The target, a DUF3574 domain-containing protein from Pantoea (possibly a single domain of it): MMMQTTLWFDLPSSASSAAGWSQFAERDITPHFPSPLTIYDGRGPQGNRKVLVLLHPADRASSESINALRDKFKNRFATQPVTRIDSLVCAAL

The starting binder, an antibody Fv: VH: QVQLVQSGAEVKKPGASVKVSCKASGYTFTYYYMHWVRQAPGQGLEWMGNILPGTGYTNYAEKFKNRVTMTRDTSISTAYMELSRLRSDDTAVYYCARDTLSDDLAYWGQGTLVTVSS VL: DIVMTQSPLSLPVTPGEPASISCRSSQNLTEDGYPSLLEWYLQKPGQSPQLLIYKISERASGVPDRFSGSGSGTDFTLKISRVEAEDVGVYYCFQAFQYPYTFGQGTKVEIK

Backbone model:
Amino acid sequence: MMMQTTLWFDLPSSASSAAGWSQFAERDITPHFPSPLTIYDGRGPQGNRKVLVLLHPADRASSESINALRDKFKNRFATQPVTRIDSLVCAAL
Amino acid sequence: QVQLVQSGAEVKKPGASVKVSCKASGYTFTYYYMHWVRQAPGQGLEWMGNILPGTGYTNYAEKFKNRVTMTRDTSISTAYMELSRLRSDDTAVYYCARDTLSDDLAYWGQGTLVTVSS
Amino acid sequence: DIVMTQSPLSLPVTPGEPASISCRSSQNLTEDGYPSLLEWYLQKPGQSPQLLIYKISERASGVPDRFSGSGSGTDFTLKISRVEAEDVGVYYCFQAFQYPYTFGQGTKVEIK
Repeated sequence: MMMQTTLWFDLPSSASSAAGWSQFAERDITPHFPSPLTIYDGRGPQGNRKVLVLLHPADRASSESINALRDKFKNRFATQPVTRIDSLVCAAL
Repeated sequence: QVQLVQSGAEVKKPGASVKVSCKASGYTFTYYYMHWVRQAPGQGLEWMGNILPGTGYTNYAEKFKNRVTMTRDTSISTAYMELSRLRSDDTAVYYCARDTLSDDLAYWGQGTLVTVSS
Repeated sequence: DIVMTQSPLSLPVTPGEPASISCRSSQNLTEDGYPSLLEWYLQKPGQSPQLLIYKISERASGVPDRFSGSGSGTDFTLKISRVEAEDVGVYYCFQAFQYPYTFGQGTKVEIK
């Protein structure tokens, strides 16, 4: 049984945010979540948004890692809370 | 309360290997990078690398990349640093340190003295 | 590798007087879009290092307000407004801006 989690990372409205995002993804996203993931470029009410979709076990350890990531992004970029959307899924890998 | 408790002092001969342990308690071991920092007698601090215990992902300083291996055992919340092909200038105190969500090293182990002598 | 250069390397102080330690990086650490991951650590005699300042200017929990950090670009400063006897030890600046992470050489603060 797997969980699909979608995270909305709202970036500050500056071109320099792209470099900070790349560092965040390389240090904090990819190493924590080697499972299948996709990052989409999107727009939200506050401008540019990165949408992370990841597939992970439906367990407490994964959920706590995801919440730690949300808190780290908020701290680093001084932004609104990172929206988290969970869906329980059956997935063929 | 966060605690990092390291293994005891070791005496090694040149060419040997040493494996230092760092037992963590008081937090979710898998969340935070564990860093290894060494300090030769009378010298400054030198970052060696880190490991993310949840996945085993590692980053090593180039100086140590061919001789260091960082591992962990999540079932006992313990990180390990192994340094091989020891030489006399590897004599140092080796520290583990846990990072935080602010990307700093707020929690340090007590240090492990490794002496490399013939 | 980012080289962190501290000055002075030895700093004898009189208790009650201010002290200032400089740290210069070989690269800009405050570029837009990058985190400001410049930190200061104190290692008191016989102890493990302890975090004093993170994010250039934020005091760690339990650190007295006589410690302050500042700087931008490549130039960073730790100030102690009034040195106390318990402040002796070696101070290190540290960058976590990019791998490999690096420390300065250390500044030994001692009572003269």

The site is largely helical. The heavy chain (HC) meets target residues P31, H32 and P34 and the stretch from E64 to R76. The light chain (LC) lies along A19, G20 and Q23, and both chains reach R27. Binder residues carry HC or LC and are numbered sequentially along each chain; unprefixed residues are the target's. Each mutant is compared with the template, the best design so far. All structures and outcomes are computed, not measured, and real binding may differ.

## HC Y57→M

The binder with HC Y57→M is predicted to bind less avidly than the template. In CDR-H2, tyrosine and methionine both rest against P31, so the contacts alone do not explain the loss. A flat ring may suit the proline better than a flexible chain does.

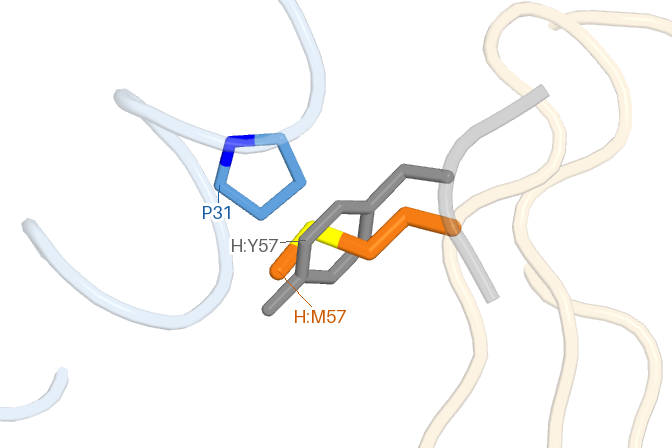
HC Y57→M beside P31, with the old side chain gray, the new one orange and the target blue. Here and below, any dashes link polar atoms that lie close in one sampled model; the discussion ignores those that don't recur across predictions.

## HC D103→G

HC D103→G marks a large predicted regression. This CDR-H3 aspartate forms salt bridges with K72 and R76, despite the like charge of D28 nearby. With glycine, the binder has no reliable modelled placement. The charge pairs probably anchor the loop, although glycine may also loosen its backbone.

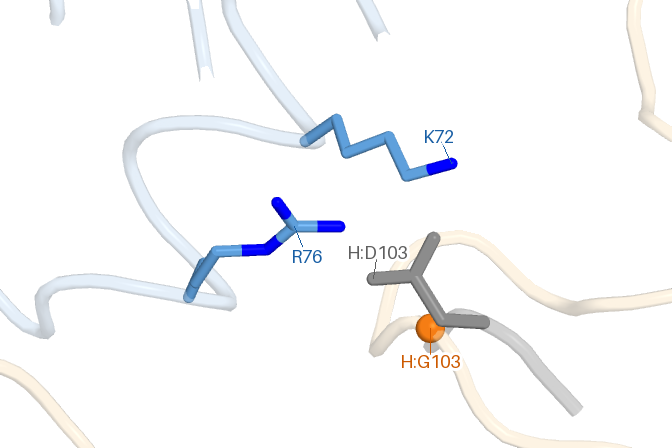
HC D103→G with target K72 and R76.

## LC Y34→S

If LC Y34→S is made, the binder is expected to bind about equally well. The CDR-L1 tyrosine leans on A19, whereas serine makes no lasting contact. In this arrangement the ring seems to contribute little, and the template is kept.

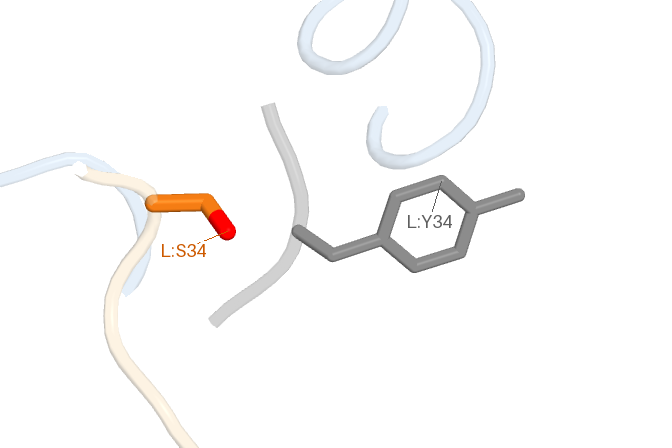
LC Y34→S, with the old binder laid onto the new pose and no target residue near enough to draw.

## HC Y31→G/HC Y33→S/LC G33→Y

With HC Y31→G/HC Y33→S/LC G33→Y, predicted engagement fades sharply, and no dependable pose remains. In the template's CDR-H1, HC Y31 packs against E64 and S65 and hydrogen-bonds to E64, while HC Y33 bonds to the R27 backbone. LC G33 meets G20 backbone to backbone. Removing two rings and adding one at such a close approach could each be costly; their effects cannot be separated.

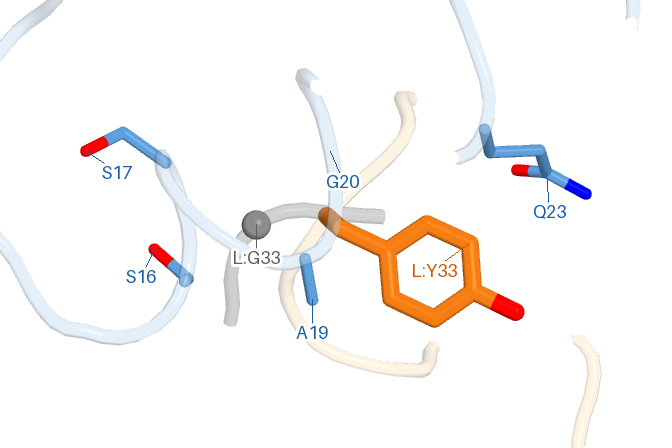
LC G33→Y with target S16, A19, G20 and Q23.

## HC L52→V/HC Y57→F/HC D103→T

HC L52→V/HC Y57→F/HC D103→T renders the binder far less potent in the prediction, leaving its position uncertain. Valine shortens the leucine lying on P31 and H32, phenylalanine removes a hydroxyl beside P31, and threonine cannot form salt bridges with K72 and R76. Given the glycine mutant, the lost charge could suffice, so the two CDR-H2 substitutions remain unjudged.

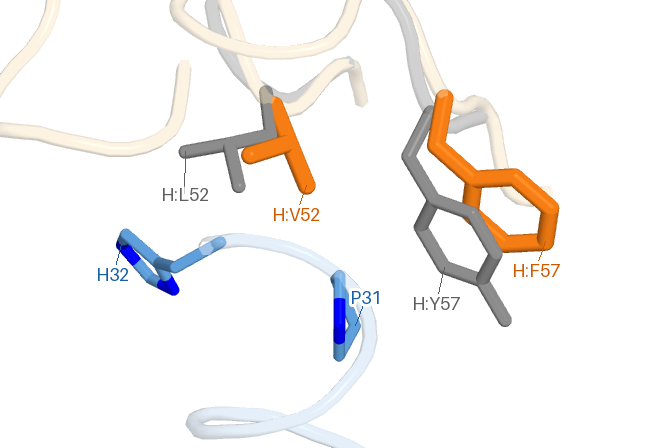
HC L52→V/HC Y57→F near P31 and H32, with the mutant laid onto the template's pose.

## LC Q98→W

With LC Q98→W, the modelled binder appears to bind about as tightly. The CDR-L3 glutamine has no persistent partner; tryptophan reaches A19, and neighbouring LC F97 gains packing against Q23. Extra contact at this edge brings no evident benefit, and the substitution is not retained.

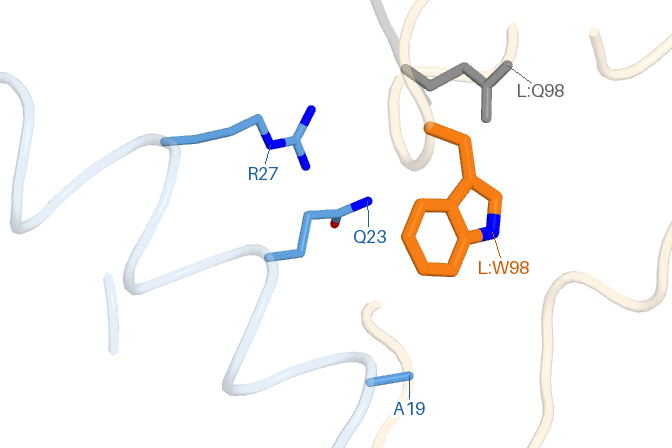
LC Q98→W with target A19, Q23 and R27.

## HC Y57→N/HC T100→E

The binder with HC Y57→N/HC T100→E should, by prediction, bind far less avidly, and it finds no convincing pose. Asparagine takes away the ring on P31. Glutamate replaces a threonine that only grazes K72 and adds charge to an already acidic CDR-H3. Either could be responsible, but an acid near a lysine is no guarantee of a useful salt bridge.

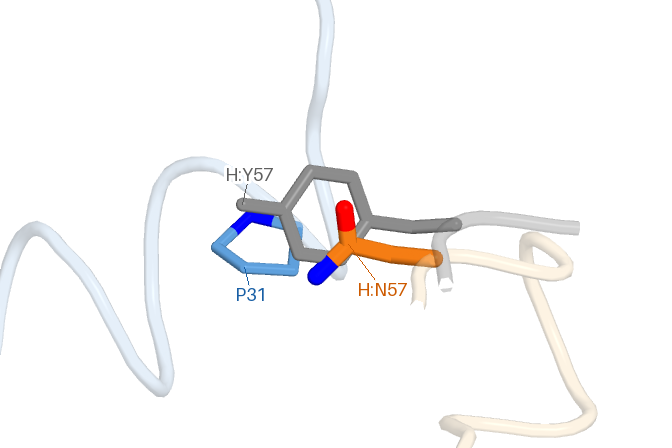
HC Y57→N with target P31.

## HC L52→H

HC L52→H is a steep computed step back from the template. Leucine packs against both P31 and H32; with histidine, the complex cannot be placed with confidence. A rigid, polar ring probably fits poorly where a branched aliphatic side chain sat.

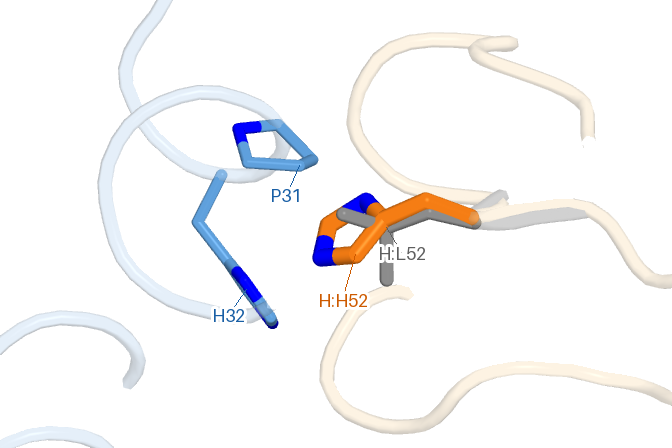
HC L52→H near P31 and H32, with the mutant laid onto the template's pose.

## HC Y31→D/LC P35→S

If HC Y31→D/LC P35→S is made, predicted binding is much worse, with no well-defined pose. Aspartate replaces the ring on E64 and S65 with a charge that E64 may repel. Serine replaces a CDR-L1 proline that packs against R76. Both trade packing surface for polarity, and neither can be blamed alone.

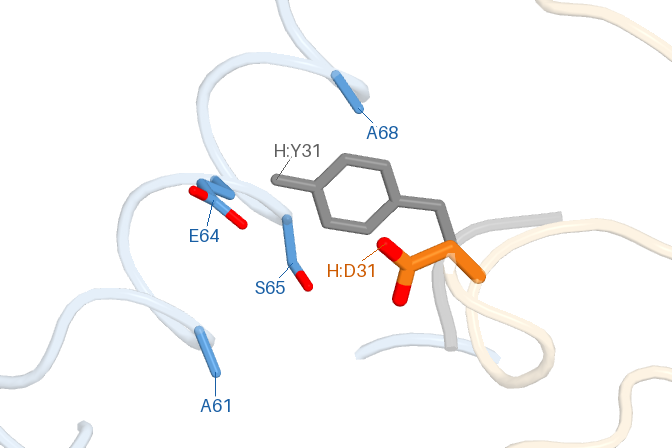
HC Y31→D with target A61, E64, S65 and A68.

## HC L52→I/HC T55→I

The HC L52→I/HC T55→I mutant's engagement with the target is expected to fade. HC I52 still covers P31 and H32. HC I55 touches P31 and P34 but loses threonine's packing on H32 and its hydrogen bond to the P31 backbone. HC Y31 also shifts its packing from E64 toward H32 and A68. The missing hydroxyl is a plausible cause, though it is not tested alone.

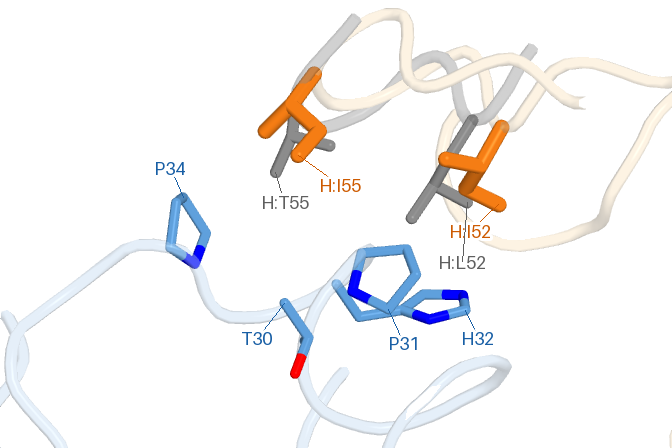
HC L52→I/HC T55→I with target T30, P31, H32 and P34.

## HC Y57→H/LC E31→L

HC Y57→H/LC E31→L renders the binder more potent in the model, and this mutant becomes the template. Histidine keeps a flat ring on P31, while position LC 31 has no stable target contact as either glutamate or leucine. HC Y31 moves its packing from E64 to A68, and HC T55 leaves P34. These small shifts do not clearly explain the gain or assign it to one substitution.

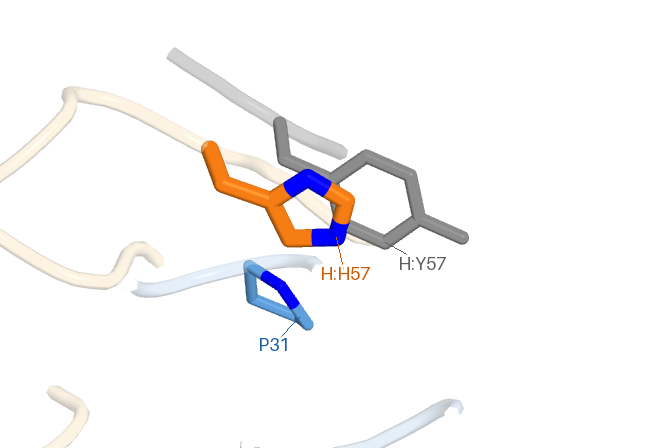
HC Y57→H with target P31.

## LC P35→A

With LC P35→A, the binder is predicted to bind more tightly, and the substitution is carried forward. Alanine keeps the packing against R76 and adds a backbone-to-backbone hydrogen bond with it, plausibly through the amide hydrogen that proline lacks. Elsewhere, HC D99 pairs with K72, the HC L101 backbone bonds to N75, and HC T55 returns to P34. LC Y34 leaves A19, and HC D103 loses a salt bridge to R27. One small substitution seems to reseat both chains.

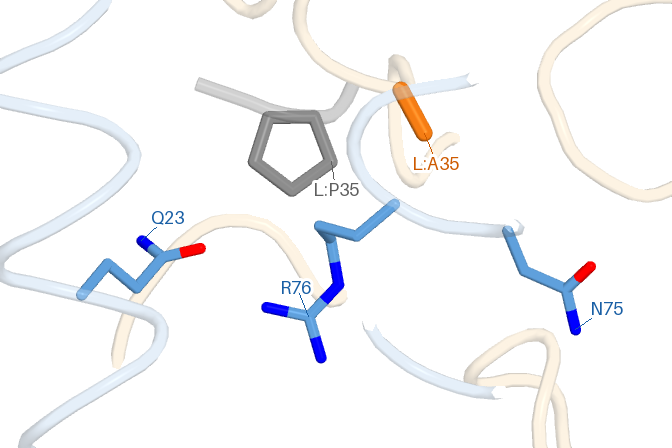
LC P35→A with target Q23, N75 and R76.

## HC D103→Q/LC Y34→F

The binder with HC D103→Q/LC Y34→F is expected to bind much less avidly. Neutral glutamine gives up K72 and R76 and finds no steady partner. LC Y34, peripheral earlier, packs in this template against G20, Q23, R76 and F77 and hydrogen-bonds to Q23 and R76. Phenylalanine loses those bonds and shifts toward P12, S16 and S17. HC D104 picks up R76, apparently without compensating. The result fits a need for charge at HC 103, though the lost hydroxyl may also matter.

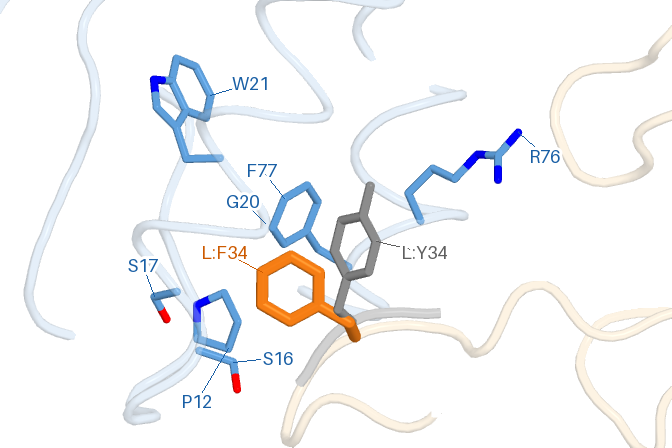
LC Y34→F with target P12, S16, S17, G20, R76 and F77.

## HC L101→W/LC D32→F/LC L37→E

HC L101→W/LC D32→F/LC L37→E brings a large modelled regression, with no trustworthy pose. Tryptophan adds bulk where the CDR-H3 backbone bonds to N75. Phenylalanine replaces an aspartate whose backbone bonds to S14 and S16, and glutamate replaces a leucine lying against R76. Crowding or lost packing could be responsible, but no single cause is isolated.

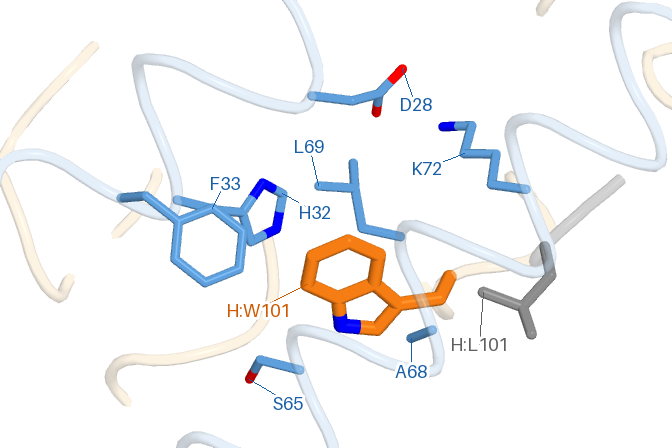
HC L101→W with target H32, S65, A68, L69 and K72.

## HC T28→S/HC Y31→F/LC D32→E

If HC T28→S/HC Y31→F/LC D32→E is made, the binder is predicted to bind better, and all three substitutions are kept. Serine drops a faint contact with E64. Phenylalanine loses tyrosine's hydrogen bond to the L69 backbone, yet still packs on H32, S65 and A68 and bonds to H32 through its own backbone. Glutamate keeps the S14 contacts but not the bond to S16. The contacts do not explain the gain, although they suggest that the hydroxyl at HC 31 is dispensable.

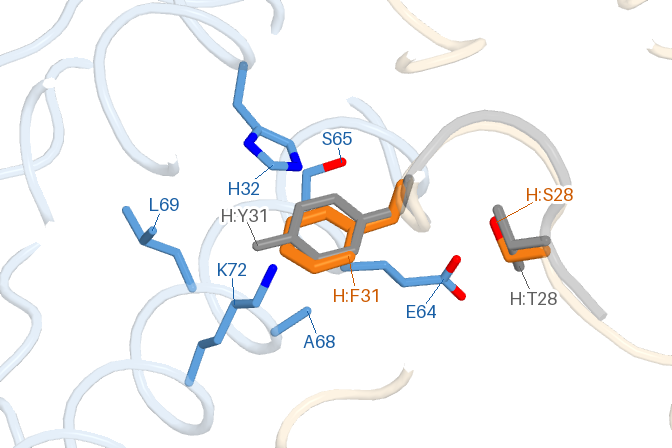
HC T28→S/HC Y31→F with target H32, E64, S65, A68 and L69.

## What the target asks of a binder

The best design carries HC T28→S/HC Y31→F/HC Y57→H/LC E31→L/LC D32→E/LC P35→A and is predicted to bind far better than the starting Fv.

Its sequence: VH: QVQLVQSGAEVKKPGASVKVSCKASGYSFTFYYMHWVRQAPGQGLEWMGNILPGTGHTNYAEKFKNRVTMTRDTSISTAYMELSRLRSDDTAVYYCARDTLSDDLAYWGQGTLVTVSS VL: DIVMTQSPLSLPVTPGEPASISCRSSQNLTLEGYASLLEWYLQKPGQSPQLLIYKISERASGVPDRFSGSGSGTDFTLKISRVEAEDVGVYYCFQAFQYPYTFGQGTKVEIK

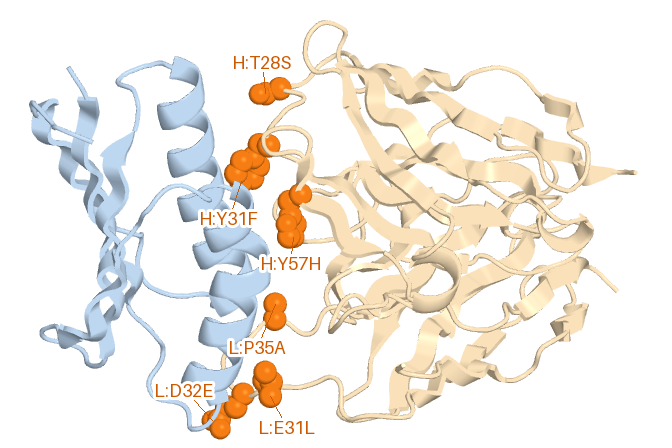
The final complex, with the target pale blue, the binder pale orange and side chains that differ from the start as orange spheres.

The predictions favor acidic side chains facing K72 and R76, above all HC D103, joined by HC D99. Around P31 and H32 they favor leucine at HC 52, a flat ring at HC 57 and probably threonine at HC 55, with an aromatic ring at HC 31 against H32, S65 and A68.

In the light chain, they prefer alanine to proline at LC 35, where the backbone can bond to R76. LC Y34 and LC L37 also lie against that arginine, while HC Y33 and LC A96, F97 and Y101 hold the R27 region, though their individual worth in the final pose is untested.

They argue against neutralizing HC 103, placing histidine at HC 52 or methionine at HC 57 and, less certainly, stripping the CDR-H1 rings or crowding the close backbone contacts.